# Substitutions in a nanobody against Acetobacter UPF0102 protein FLP30_11870

The starting design is a 116-residue nanobody (VHH) that has no reliably defined position on its target, the UPF0102 protein FLP30_11870 from Acetobacter. None of these binders has been made or assayed; all structures and binding effects are predictions.

Target sequence: MSRQREARGLKAYHDGVNAEEAACQILHAAGWRILLRRARTPRGEIDIVAQKETTISFIEVKKRRSSQSAAFSLSAKQSLRLFGAAECLLQHYGDWAYESLRFDLITLDDAGKHRWITDIIRQM

Starting design: QLQLVESGGGLVQAGGSMRLSCAASGSISLDYMGWHRQAPGKQRELVAAIYGDRIDYDDSVKGRFTISRDNTKNTVYLQMNSLKVEDTAVYYCARHTMGRRLRTYWGQGTQVTVSS

The two are predicted to dock like this:
């Protein structure tokens, strides 16, 4: 009984709240502070920018089936868009204090499970 | 601060093969490396990319092109097989670094011409 009601509640939650909102809740639960959401730049949009301690992460959010391996990666075109947009944001927000940068992917499947793939675009 | 040198371009018959090289100054093992191309009158477009153990190709080249790297030589390669006239372009190597600043470096370009 409670498992079925929880599944319906989780589905309704995802249906009534976009994947981005769910990703923000996941990040917050992990101790990340949200710096920006839907950050528009001349070189593209970044779904979420978040910081924990000295790490800034630029996060893409995807809603995918959990069995699809492609749902756990970014295409090169998506990755380059993220690079360009992140470069714009770092120039605009020159006062952000950080020691490292990374790009993360958060996926949410149709069963309500999430995956958080850190450092999906390896950085120097 | 010159970072990338492409080589290996030239003239090749349709159906032929060619290998491009991109030699980088310094380690590329942690970089997002890519090949782009620009055909006459067109915008520069991504062809292939490699980052860590991940590889991605544009659909137009899948199965024909292979990107690889040799971290001991700091070199990225593009093996191009089954070349078509529409592959004719200037090919550019790109290096994306993410230290304290995001930087993109481009090579000078190497011409690939595929004749029918």

Numbering runs sequentially along each chain and follows no antibody convention. Each trial modifies, and is compared with, the parent sequence, meaning the best design up to that point.

## D56V and L102Y

Combining D56V in the binder's CDR2 loop with L102Y in CDR3 is predicted to impair binding. Neither design is placed reliably on the target, so contacts cannot explain the loss.

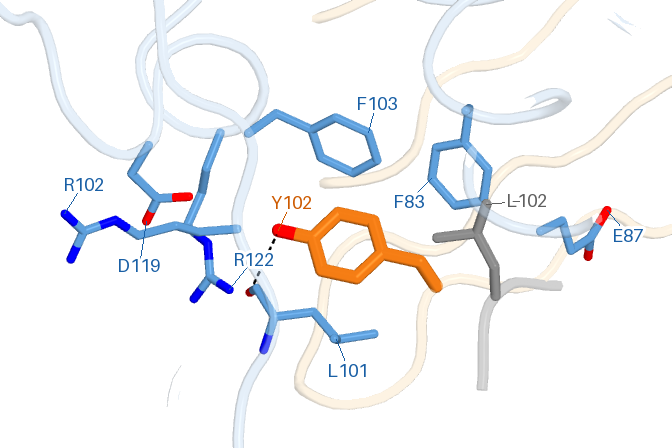
L102Y is shown with target F83, E87 and F103, with the old side chain gray, the new one orange and target residues blue. Throughout, dashed lines are the polar contacts of just the one model drawn; a bond that most other predictions lack is treated as absent in the text.

## Y32N and H96V

Y32N in CDR1 with H96V in CDR3 gives a predicted loss. Two rings give way to smaller side chains, but their separate effects are unknown and the pose remains uncertain.

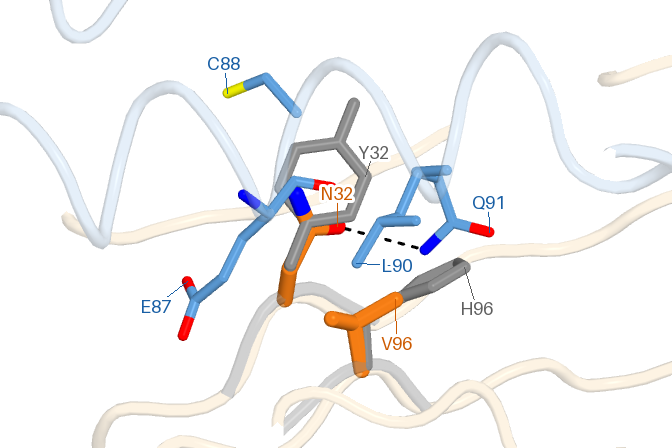
Y32N and H96V appear with target E87, L90 and Q91, the old binder overlaid on the new pose.

## R54T and M98Q

Together, R54T in CDR2 and M98Q in CDR3 are predicted to impair binding. The binder sheds a positive charge and a hydrophobic side chain, with no dependable pose to show which matters.

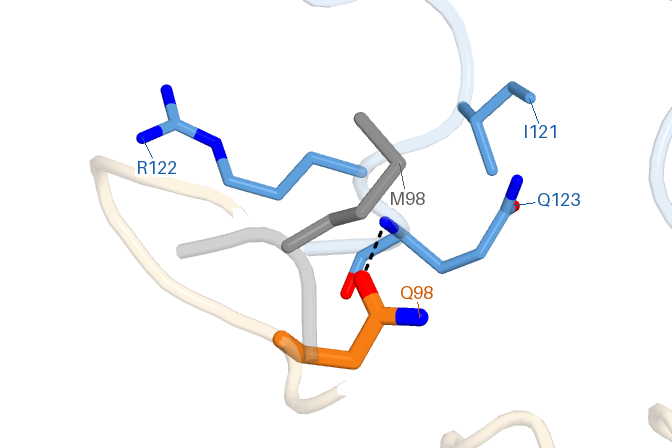
M98Q appears with target I121, R122 and Q123, the old binder overlaid on the new pose.

## S29G and L102H

S29G in CDR1 with L102H brings a predicted loss. Glycine adds flexibility and histidine adds polarity, but the unresolved interface singles out neither.

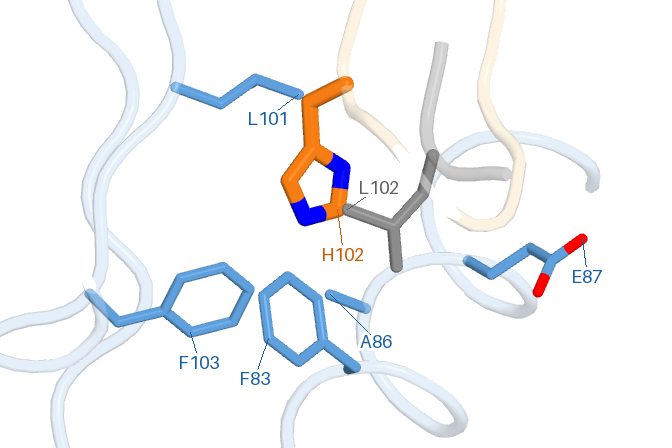
L102H is shown with target F83, A86 and F103.

## A49D

A49D in CDR2 is predicted to impair binding. The position may tolerate charge or added bulk poorly, although no trustworthy contacts support that inference.

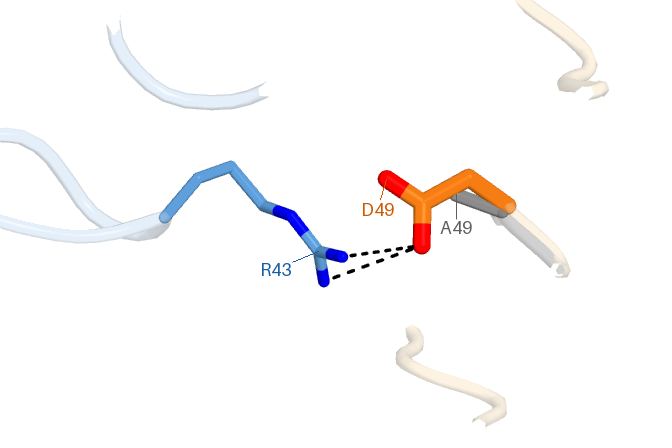
A49D appears with target R43, the old binder overlaid on the new pose.

## L102F

L102F alone produces a predicted loss. Since both residues are hydrophobic, size or shape may matter here, but the binder's placement is still unsettled.

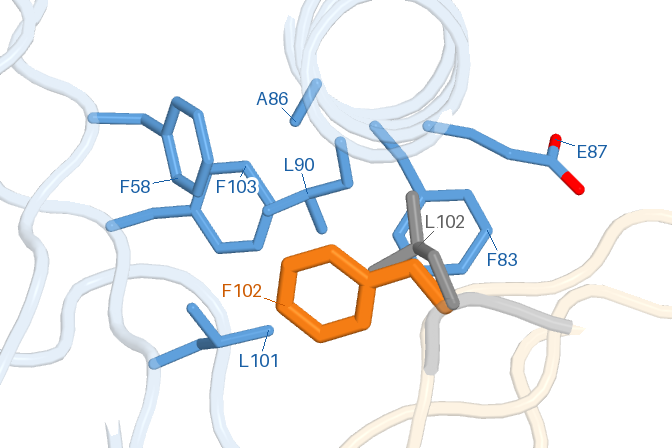
L102F is shown with target F83, L90 and F103.

## H96N

H96N is predicted to impair binding, again without interpretable contacts. The starting design remains the parent sequence.

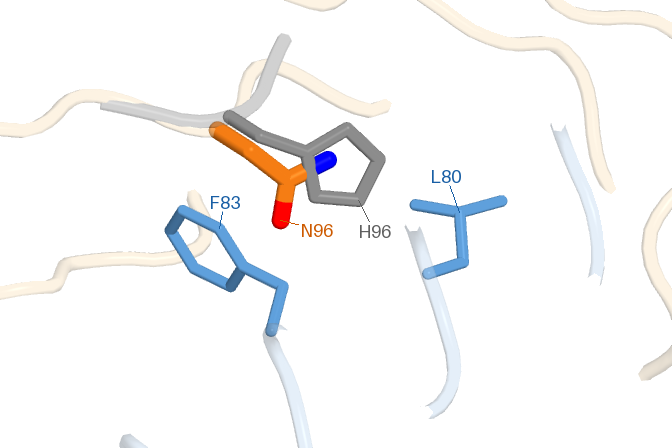
H96N is shown with target L80 and F83.

## T97R

T97R in CDR3 is predicted to improve binding greatly and is carried forward. The binder now adopts a defined pose, yet its new arginine only grazes target F83. That contact does not explain so large a gain; an indirect effect on loop conformation is one possibility.

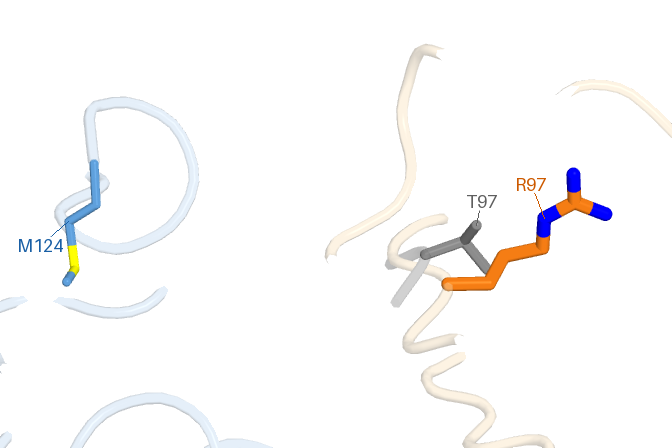
T97R is shown with target M124.

## Y51V

Y51V in CDR2 yields a predicted loss. The tyrosine rests against target R122, whereas valine meets target I121 and M124. New hydrogen bonds link binder Y32 to the backbone of target A76, and the backbone of binder M98 to target R122. These apparently fail to compensate for the missing ring.

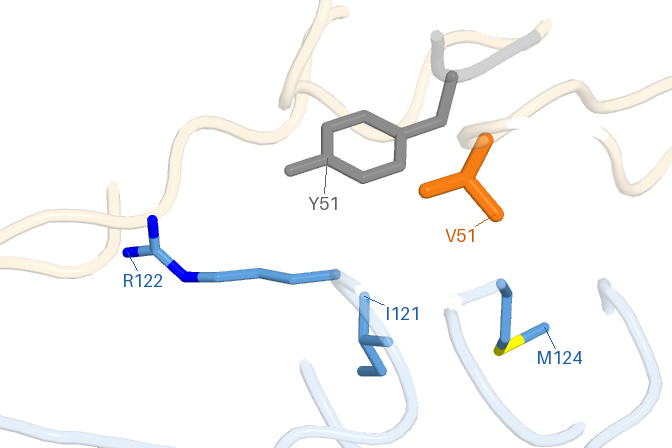
Y51V is shown with target I121, R122 and M124.

## Y32D and R103K

Y32D with R103K in CDR3 causes a large predicted loss, and the pose becomes uncertain. In the parent sequence, Y32 lies against the target's helical residues A76, S79, L80 and I121, while binder R103 only brushes target F83 and E87. A charge on that mostly nonpolar patch is the likelier cause, though it is not isolated.

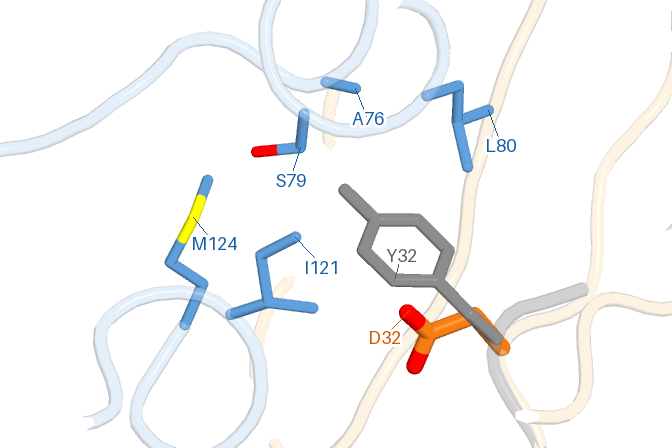
Y32D appears with target A76, S79, L80 and I121, the variant overlaid on the earlier pose.

## H96V and R97T

H96V with R97T is predicted to impair binding severely. Binder H96 contacts target L80 and F83, but valine keeps only F83, and the restored T97 has no stable partner.

The interface also shifts. Binder Y32 exchanges target I121 for F83, binder L46 leaves target K77, and binder Y51 trades target R122 for hydrogen bonds to the backbone of L74 and A76. Undoing T97R probably contributes to the loss, and reduced packing at position 96 may add to it.

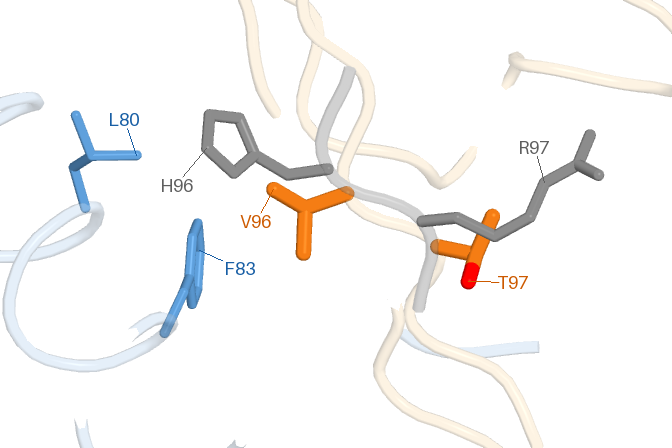
H96V and R97T are shown with target L80 and F83.

## Y51R and R54Y

Y51R with R54Y leads to a large predicted loss. In the parent sequence, Y51 and R54 lean on target R122 and M124, respectively; the variant has no reliable placement. The pair may disrupt the hold of CDR2 on the target's C-terminus.

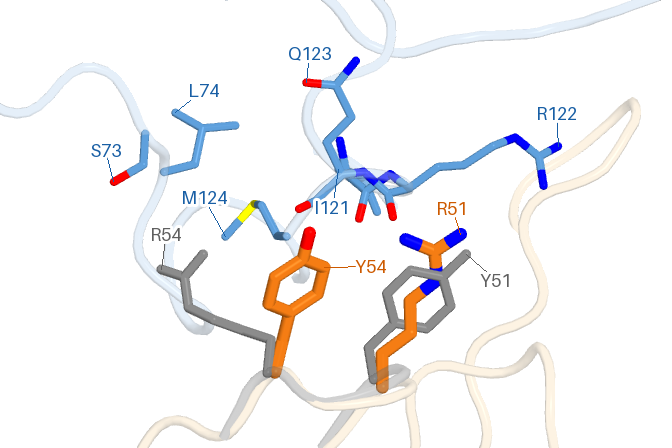
Y51R and R54Y appear with target L74, R122 and M124, the variant overlaid on the earlier pose.

## Y32K and R103K

Y32K with R103K is predicted to impair binding sharply. The defined pose disappears, and with it the tyrosine's packing on target A76, S79, L80 and I121. Losses with either charge suggest that this patch prefers a nonpolar partner, although both variants also carry R103K.

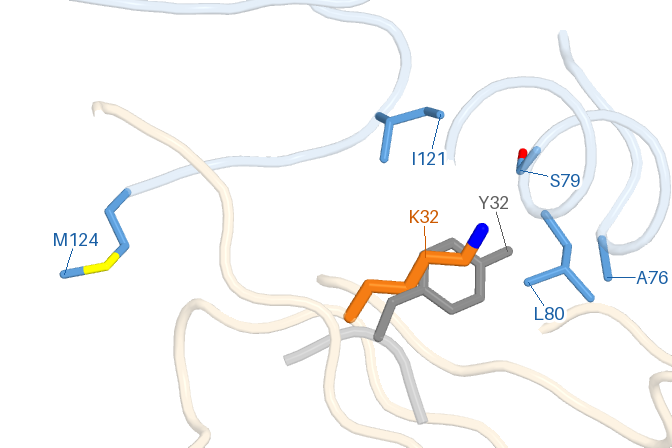
Y32K is shown with target A76, S79, L80 and I121.

## Y51R and R103T

Y51R with R103T gives a predicted gain, and both join T97R in the parent sequence. Binder position 51 exchanges packing on target R122 for a hydrogen bond to the backbone of I121, a role suited to arginine's donor groups. Binder T103, like its predecessor, skims target F83 and E87, and binder R54 loses its packing on target M124. Neither substitution can take sole credit, but the earlier loss with Y51R evidently depends on context.

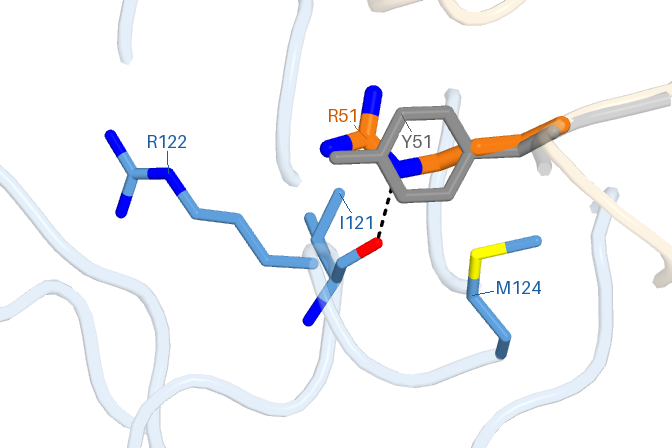
Y51R is shown with target I121, R122 and M124.

## L102K

L102K results in a large predicted loss. The leucine sits among target F83, A86, E87 and L90 on a helix and L101 and F103 on a strand. With lysine there is no dependable pose, plausibly because burying a charge in this largely hydrophobic site is costly.

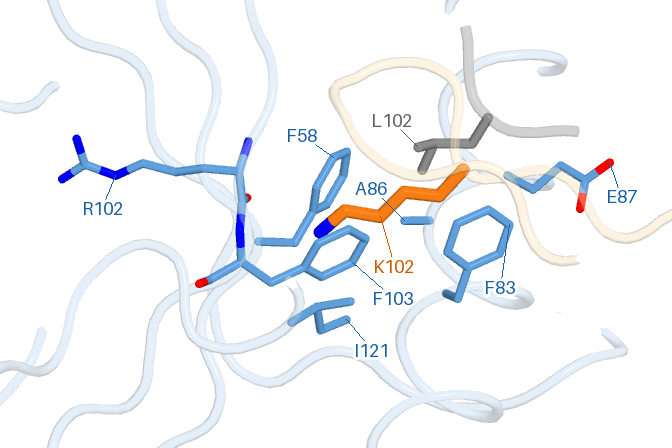
L102K appears with target F83, A86, E87 and F103, the variant overlaid on the earlier pose.

## R51F and R54S

R51F with R54S is predicted to impair binding greatly, leaving the pose unresolved. Phenylalanine's side chain cannot reproduce the hydrogen bond from binder R51 to the backbone of target I121. Binder R54 only brushes target L74, but its replacement may also contribute.

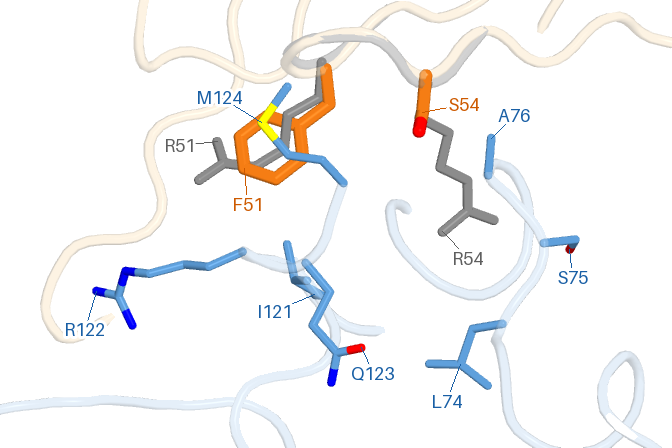
R51F and R54S appear with target L74, I121 and R122, the variant overlaid on the earlier pose.

## Y32L and R51V

Y32L with R51V is predicted to improve binding, and both are kept. Binder L32 retains the tyrosine's contacts with target S79 and L80 but releases A76 and I121. Binder V51 packs against those two residues, replacing the arginine's hydrogen bond. Binder R54 gains hydrogen bonds to the backbone of target I120, I121 and Q123, while binder L46 loses target A76.

The smaller side chains may share the nonpolar patch and let R54 approach the target. Because Y51V alone gives a predicted loss, the value of valine seems to depend on its neighbors.

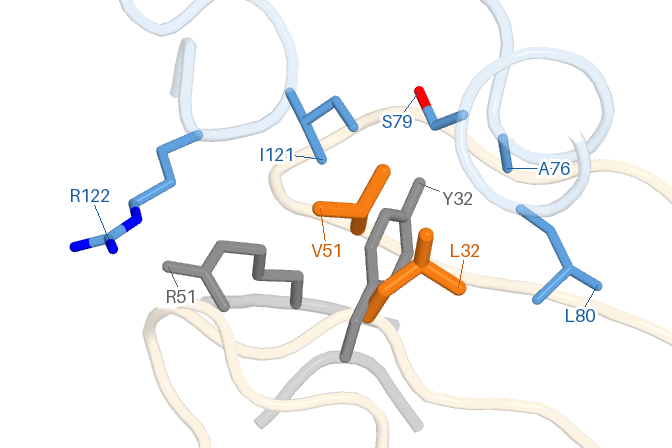
Y32L and R51V are shown with target A76, S79, L80 and I121.

## The design carrying Y32L, Y51V, T97R and R103T

The best design of the series has a confidently modelled interface and a large predicted gain over the start.

Final sequence: QLQLVESGGGLVQAGGSMRLSCAASGSISLDLMGWHRQAPGKQRELVAAIVGDRIDYDDSVKGRFTISRDNTKNTVYLQMNSLKVEDTAVYYCARHRMGRRLTTYWGQGTQVTVSS

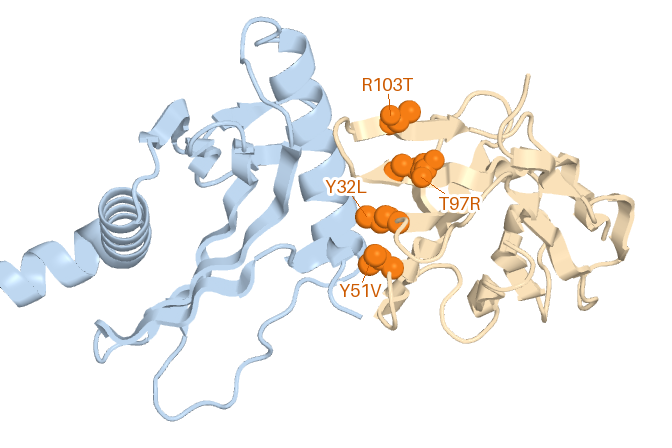
The final complex shows the target in pale blue and the binder in pale orange, with side chains that differ from the start as orange spheres.

## What the predictions favor

The predictions favor hydrophobic coverage of the target's helical face from A76 to L90 and the adjacent strand. Binder L102 fills the site between them, H96 lies against target L80 and F83, and binder M98 spans target F83, F103, I121 and R122. Binder L32, L46, A49 and V51 provide aliphatic packing around target A76, L80 and I121.

Polar side chains border this core. Binder R54 donates hydrogen bonds to the target backbone at L74 and near the C-terminus. Binder D56 bonds to target S75 and the backbone of A76 and K77, and binder T104 bonds to target E87. Arginine is strongly favored over threonine at binder position 97 despite little direct contact.

On the binder, single substitutions argue against lysine or phenylalanine at 102, aspartate at 49 and asparagine at 96. Placing a charge at 32 or replacing R54 or D56 also appears unfavorable, although those predictions come only from paired substitutions.